Substitutions in a minibinder against an Aquimarina DUF3887 domain-containing protein

Target, the DUF3887 domain-containing protein from Aquimarina: MKHTLILLFSTVLSMTITAQEADAYKKVTTSFTEHFNQQDAAAIFELYTPETQNDITKEGVAAFVKGCYSQFGKLTQTEFQNTSGKVHTYTATFEKASLSMELLLDDQDKIISIQFDQL

Starting minibinder: EPYYFEIFYKPENGAAFVLEMERDEDDPNKVRLKIYEKKDGESKLLGEYMLDDSEDSNFWMRIFKIKKEYRDKYLQ

Predicted starting complex, target first:
Amino acid sequence: MKHTLILLFSTVLSMTITAQEADAYKKVTTSFTEHFNQQDAAAIFELYTPETQNDITKEGVAAFVKGCYSQFGKLTQTEFQNTSGKVHTYTATFEKASLSMELLLDDQDKIISIQFDQL
Amino acid sequence: EPYYFEIFYKPENGAAFVLEMERDEDDPNKVRLKIYEKKDGESKLLGEYMLDDSEDSNFWMRIFKIKKEYRDKYLQ
């Protein structure tokens, strides 16, 4: 009687999950960059959700855009870094500074939150 | 007249943080910054700063430094 030893090799296909930039987020960061460099604060304000628009002001967005453009210059690059849930993190490079930028969109690709922080 | 420019939002806990800025009535080079936590329709003052916004100031970098401190403490 032949005893056949069957060795079962379980090959686990390891899939490396790499954080990827969603297409909607890339489109919004591109629009934000264009509007910022045109100093078009009204166009930036329109990128926010209606809910966020109730909690911020057009004057606040204009002060941010004017102040940051004057102090840091043009926004030259937004480089995707990672995600945490739906929050996307970028390095935002201006002519005179680099900042962390976090972006969260709603299901209609409107800005719930965009935050610039010191690196 | 105060203005607001940014809300911090952390979806898991639903809290939002608002930066409120008001130029000082007596010194045009000073801006008062208040940071509120908004949760469940209520606002709680977390911090208050008087910042220099003169031509040679680093006003916006100070704003972003303060935001990062709150982000590291409350929104991470």

All structures, and all gains or losses in binding, are computed rather than measured.

1. F64I changes the binder's helical Phe64, which rests against target Phe64, Cys68, Phe72, Leu99, Phe116 and Asp117. Computed binding goes down relative to the starting design. Isoleucine no longer reaches target Phe64 or Cys68, suggesting that it underfills this hydrophobic patch.

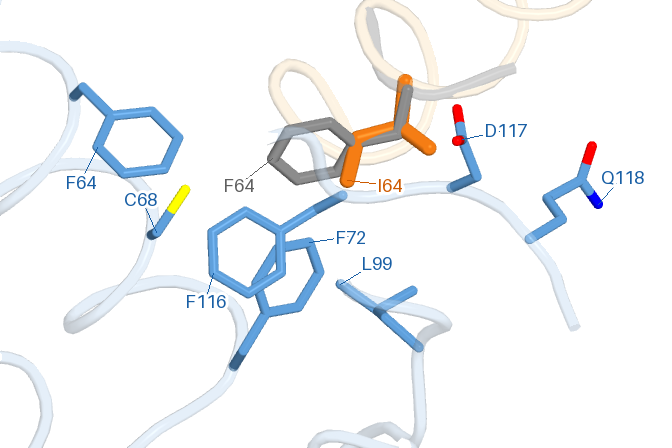
F64I, with the old side chain gray, the new one orange, and target residues including Phe64, Cys68 and Phe72 blue. Dashes in these pictures mark polar contacts in a single prediction; only those that persist from model to model count as bonds in the text.

2. P2V+F59L+K68R replaces a loop proline with no lasting target contact, a helical phenylalanine that grazes target Gln71, and a helical lysine lying against target Asp117 and Gln118. Predicted binding is stronger, and this candidate becomes the current lead. Binder Val2 and Leu59 add no contacts, while Arg68 forms a salt bridge with target Asp117. That charge pair is a plausible contributor, but the three substitutions are not tested separately.

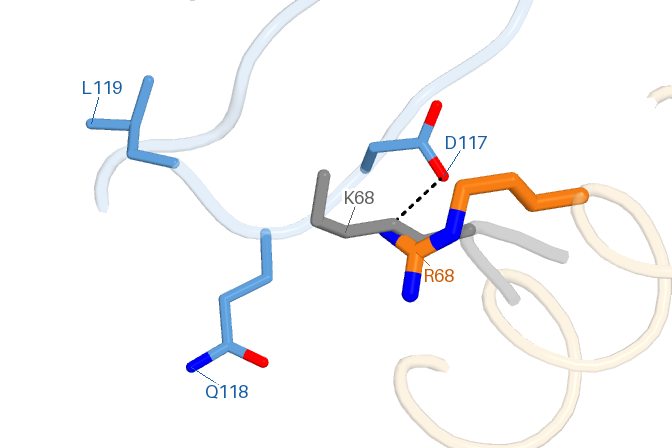
K68R beside target Asp117, Gln118 and Leu119.

3. Y3L+F5M+I7G alters the binder's first strand. Tyr3 skims the target around Gly60, Phe5 touches target Ile56 and Thr57, and Ile7 meets target Thr52, Asp55 and Ile56. Computed binding drops sharply. The leucine and methionine make only glancing contacts, and the glycine has no stable one. Lost packing and a more flexible strand may both contribute.

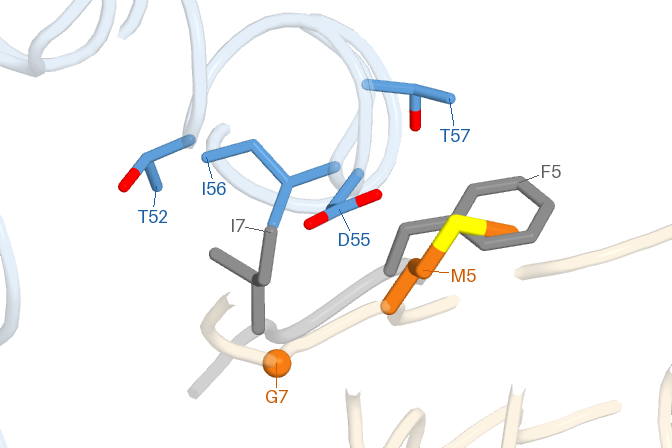
F5M+I7G with target Thr52, Asp55, Ile56 and Thr57.

4. Y4I replaces a first-strand tyrosine that lies against target Gly60 and Ala63. The candidate comes out behind in the prediction. Isoleucine touches the same two residues, and the mixed changes elsewhere offer no clear explanation.

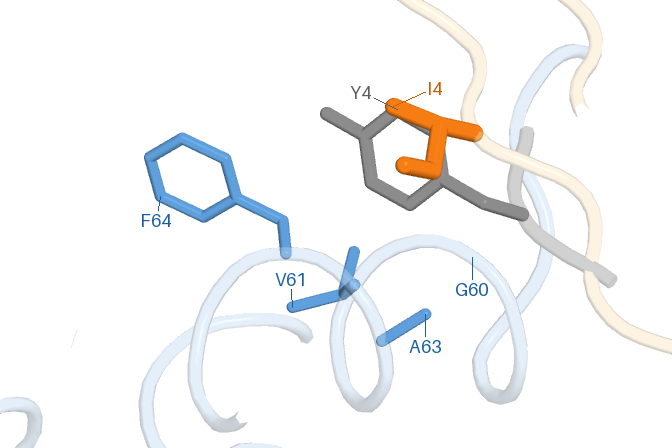
Y4I near target Gly60, Val61, Ala63 and Phe64.

5. A16R lengthens a second-strand residue that only brushes target Asp55. The substitution is computed to be unfavorable. Arginine gains a salt bridge to target Asp55 and hydrogen bonds to target Thr52 and the Ile112 backbone, but binder Phe5 leaves target Ile56 and Thr57. The new polar contacts may not repay the cost of shedding water and rearranging the first strand.

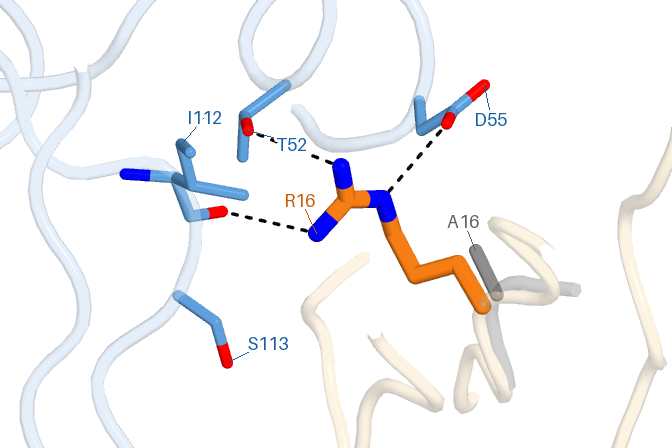
A16R with target Thr52, Asp55 and Ile112, the old binder superimposed on the new pose.

6. Y3R+F5L+W60Q spans strand and helix. Binder Tyr3 lightly touches the target near Gly60, Phe5 meets target Ile56 and Thr57, and Trp60 covers target Ala63, Phe64, Gly67, Cys68, Gln71 and Phe72. Predicted binding is much weaker. The binder cannot be placed reliably, so its new contacts are unknown. Losing the broad tryptophan ring is one possible cause among the three changes.

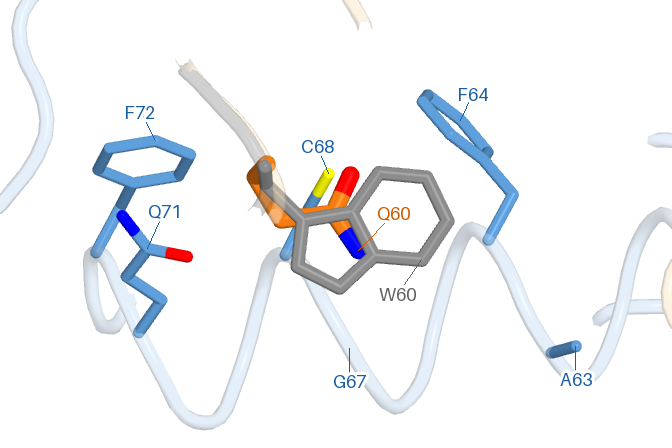
W60Q overlaid on the earlier design's pose, with target residues including Phe64, Gly67 and Phe72.

7. E6L replaces a first-strand glutamate in marginal contact with target Ile56, Ile114 and Gln115. Computed binding goes up, and E6L joins the current lead. Leucine sits against target Ser113 and makes a backbone hydrogen bond to target Gln115. Binder Tyr4 now pairs backbone to backbone with target Thr57, while binder Phe5 leaves that residue. Exchanging a charge for a nonpolar side chain probably lets the strand settle more favorably.

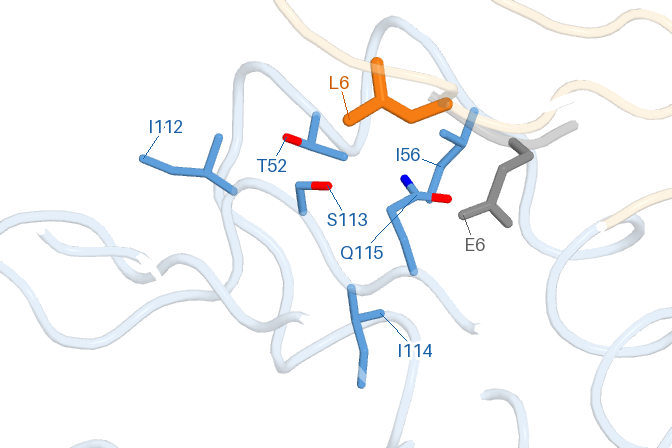
E6L among target Ile56, Ser113, Ile114 and Gln115.

8. N58Y changes a loop asparagine that hydrogen-bonds to target Gln71. It is predicted to be very damaging. Tyrosine loses that bond and merely grazes target Gln71 and Phe72, and binder Tyr9 loses its hydrogen bonds to target Thr52 and Asp55. A compact amide seems to suit this loop better than a bulky ring.

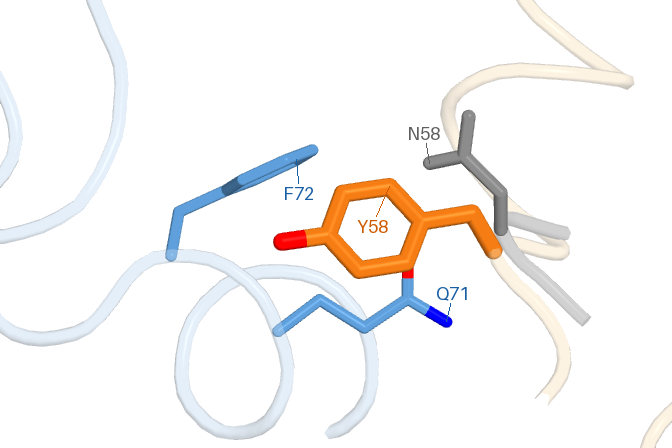
N58Y beside target Gln71 and Phe72.

9. L6M+F64Y+K67D changes binder Leu6, which contacts target Ser113 and Gln115, binder Phe64 in the hydrophobic patch, and binder Lys67, which hydrogen-bonds to target Gln115. The candidate falls far behind in the prediction, with no trustworthy model of the complex. A buried hydroxyl or a negative charge near the target's acidic residues could be costly, but neither is isolated.

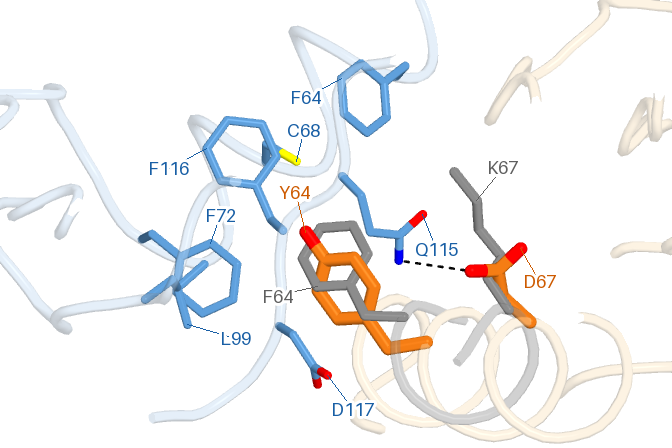
F64Y+K67D with target residues including Phe72, Gln115 and Asp117.

10. F5R+L6M+R68K replaces the phenylalanine on target Gly60, the leucine on target Ser113, and the arginine that now forms salt bridges with target Glu102 and Asp117. Computed binding goes down steeply. The binder shifts: its Arg5 makes little contact, Met6 rests on target Gln115 without the backbone bond, and Lys68 forms neither salt bridge. The loss may be shared between strand and helix.

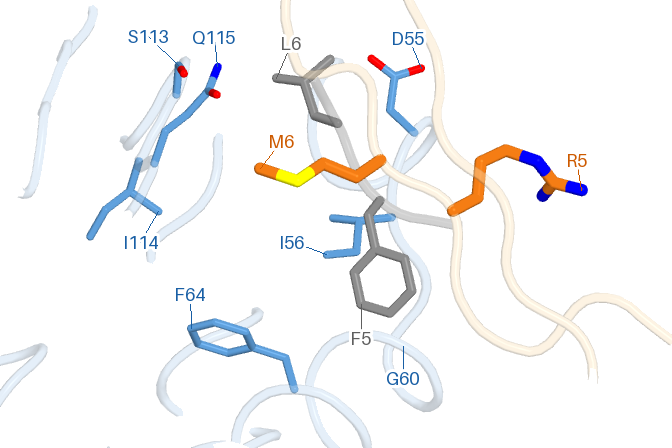
F5R+L6M near target Ile56, Gly60, Ser113 and Gln115.

11. R68N exchanges the arginine paired with target Glu102 and Asp117 for a short, neutral amide. Predicted binding is weaker. Asparagine hydrogen-bonds to target Asp117, but both salt bridges disappear, as do binder Leu6's contacts. A neutral hydrogen bond apparently cannot replace the charge pairing.

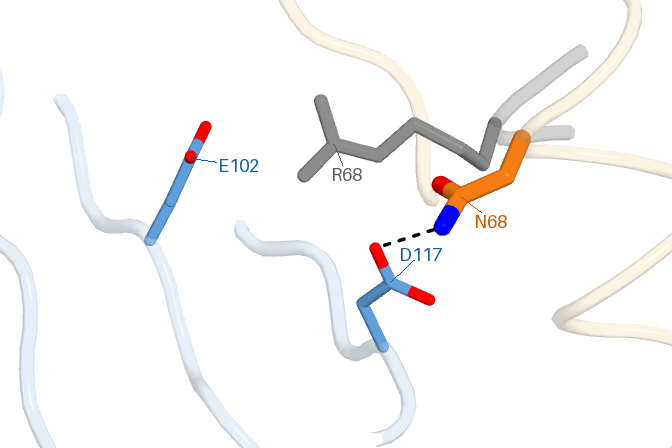
R68N with target Glu102 and Asp117.

12. F64I is now made in the current lead, where the binder's ring touches target Phe64, Cys68, Phe72, Leu99 and Phe116. It is computed to be strongly unfavorable. Isoleucine picks up target Asp117 but loses target Phe64, Cys68 and Leu99. As in candidate 1, the smaller, branched side chain appears unable to span the patch.

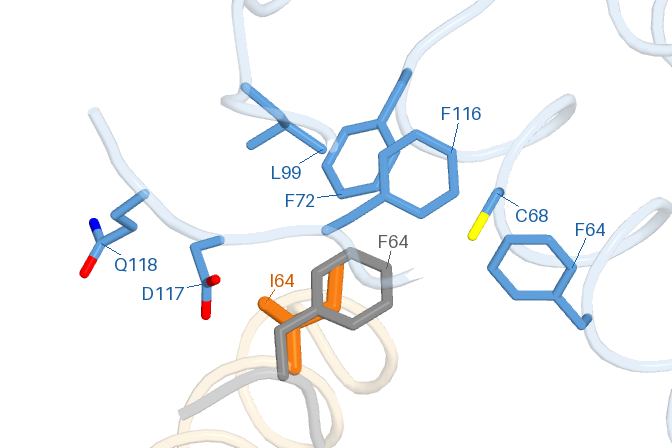
F64I among target Phe64, Cys68, Phe72, Leu99 and Phe116.

13. E1D+F5L+R68H changes the terminal glutamate lying against the like-charged target Glu59, the phenylalanine on target Gly60, and the arginine bridging target Glu102 and Asp117. Predicted binding is far weaker. Aspartate has no persistent contact, leucine touches target Phe64, and histidine hydrogen-bonds to target Asp117. The missing salt bridges are a likely factor, though the other substitutions may matter too.

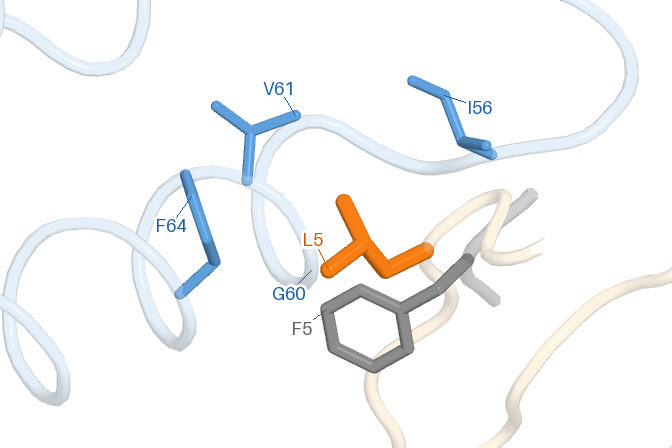
F5L near target Ile56, Gly60, Val61 and Phe64.

14. I7G removes the side chain from a strand residue whose backbone hydrogen-bonds to target Gln115. Computed binding goes down. Glycine only skims target Ile114 and Gln115, and binder Leu6 and Tyr9 also lose hydrogen bonds. Isoleucine favors an extended backbone, so it may hold this strand in shape.

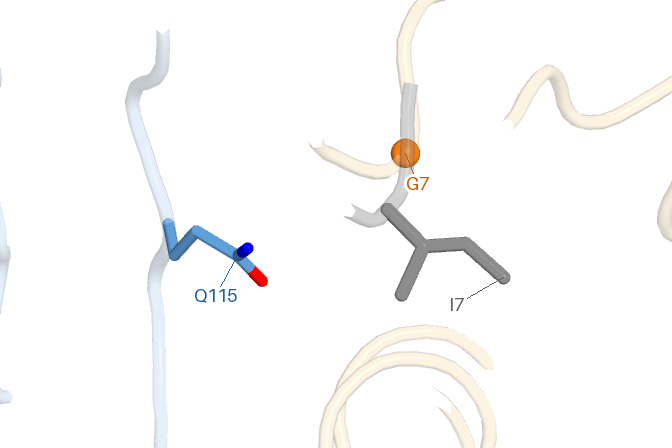
I7G beside target Gln115.

15. I7H puts a polar ring in place of that same isoleucine, with its backbone bond to target Gln115. This candidate comes out behind in the prediction. Histidine lies against target Thr52, Asp55 and Ile56, but binder positions 6 and 7 both lose their bonds to target Gln115. The added packing seems not to compensate for a displaced strand.

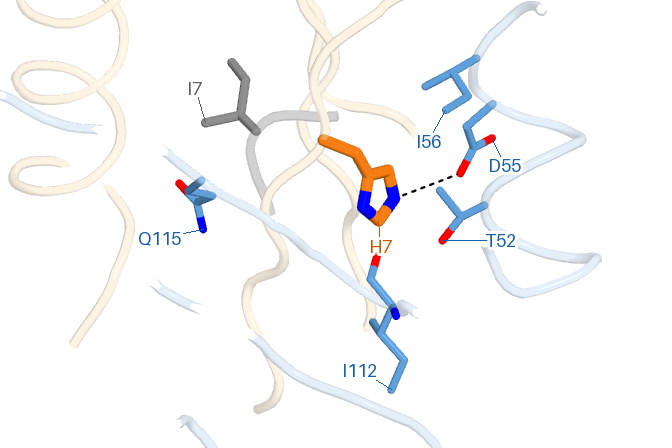
I7H with target Thr52, Asp55, Ile56 and Gln115.

16. R68H alone replaces the arginine that pairs with target Glu102 and Asp117. The prediction puts it far behind the current lead. Histidine, shorter and mostly neutral, hydrogen-bonds to target Asp117 but forms no salt bridge. Together with R68N, this suggests that reach and positive charge matter here, and that R68H could account for much of candidate 13's loss.

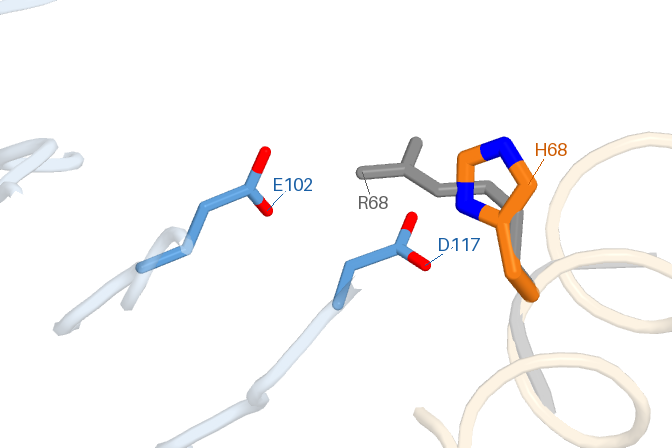
R68H beside target Glu102 and Asp117.

17. I7S introduces a small polar residue where isoleucine makes its backbone bond to target Gln115. Predicted binding is much weaker. Serine loses the bond and only brushes target Thr52, Asp55 and Ile56, while binder Tyr3 and Tyr4 give up some packing. A disturbed strand is again plausible, although the contacts do not explain why serine fares worse than glycine.

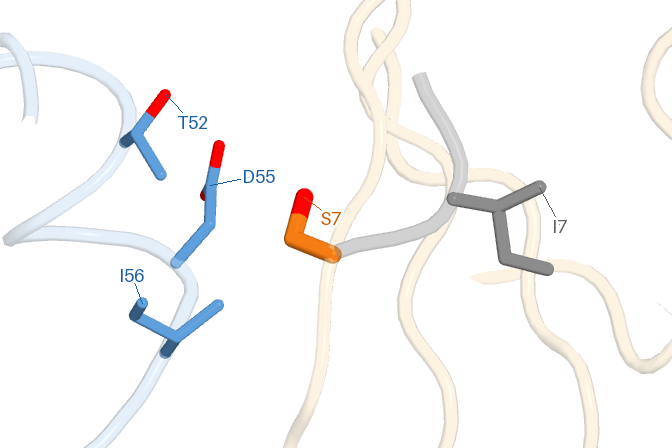
I7S with target Thr52, Asp55 and Ile56, the old binder superimposed on the new pose.

18. Y3E+Y9F+K67E alters three binder residues. Tyr3 rests on target Glu59, Gly60 and Ala63; Tyr9 touches target Glu51 and Ile112 and hydrogen-bonds to target Thr52 and Asp55; Lys67 bonds to target Gln115. The combination is predicted to be highly damaging. Binder Glu3 and Phe9 make only faint contacts, and Glu67 has no lasting one. Removing the Tyr9 hydroxyl and bringing negative charges to an acidic surface probably both hurt.

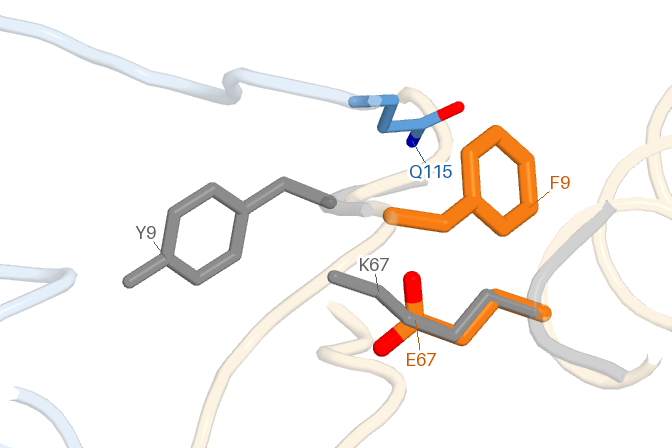
Y9F+K67E with target Gln115, the old binder superimposed on the new pose.

19. Y4I replaces a tyrosine that now lies on target Ile56 and Thr57 and pairs with the latter's backbone. Computed binding goes up, making this candidate the current lead. Isoleucine keeps the same contacts, so they do not explain the gain. Its preference for strand geometry may help only when the backbone pairing is present, which was not so in candidate 4.

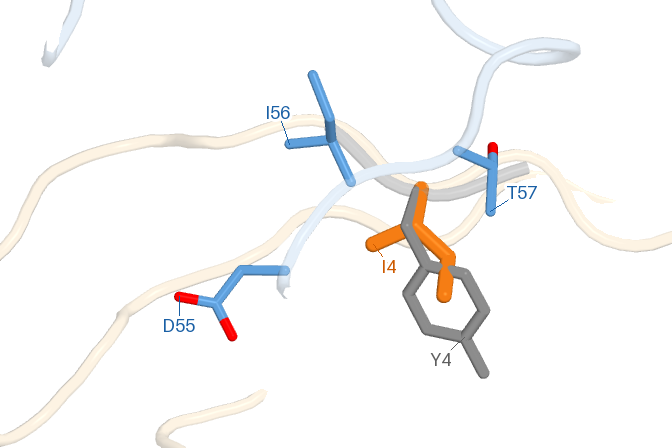
Y4I beside target Asp55, Ile56 and Thr57.

The best design overall is candidate 19, carrying P2V+Y4I+E6L+F59L+K68R, with predicted binding far stronger than at the start and a confidently modelled interface: EVYIFLIFYKPENGAAFVLEMERDEDDPNKVRLKIYEKKDGESKLLGEYMLDDSEDSNLWMRIFKIKREYRDKYLQ

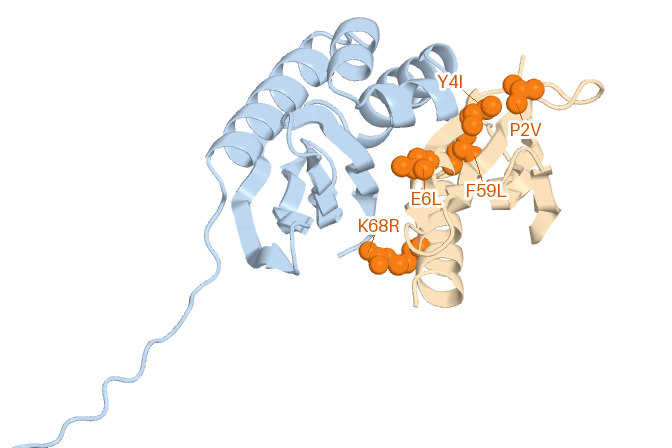
The final complex, with the target pale blue, the binder pale orange, and the side chains of P2V+Y4I+E6L+F59L+K68R as orange spheres.

On the binder's helix, the predictions favor large nonpolar side chains over the patch formed by target Phe64, Cys68, Phe72, Leu99 and Phe116. Binder Trp60, Met61 and Phe64 cover it, and the evidence is clearest at position 64, where phenylalanine twice beats isoleucine. They also favor arginine at binder position 68, paired with target Asp117, and asparagine at binder position 58, bonded to target Gln71.

Along the binder's first strand, the predictions favor aliphatic residues at positions 4, 6 and 7, with backbone hydrogen bonds to target Thr57 and Gln115. Ile4 helps only once Leu6 is present. Binder Tyr3, Phe5, Tyr9 and Lys67 look worth keeping, though they are changed only in combinations.

The changes to avoid in the binder are a smaller side chain at 64, a short neutral one at 68, a bulky ring at 58, arginine at 16, and glycine or polar residues at 7. New negative charges facing this acidic target surface are probably unfavorable too.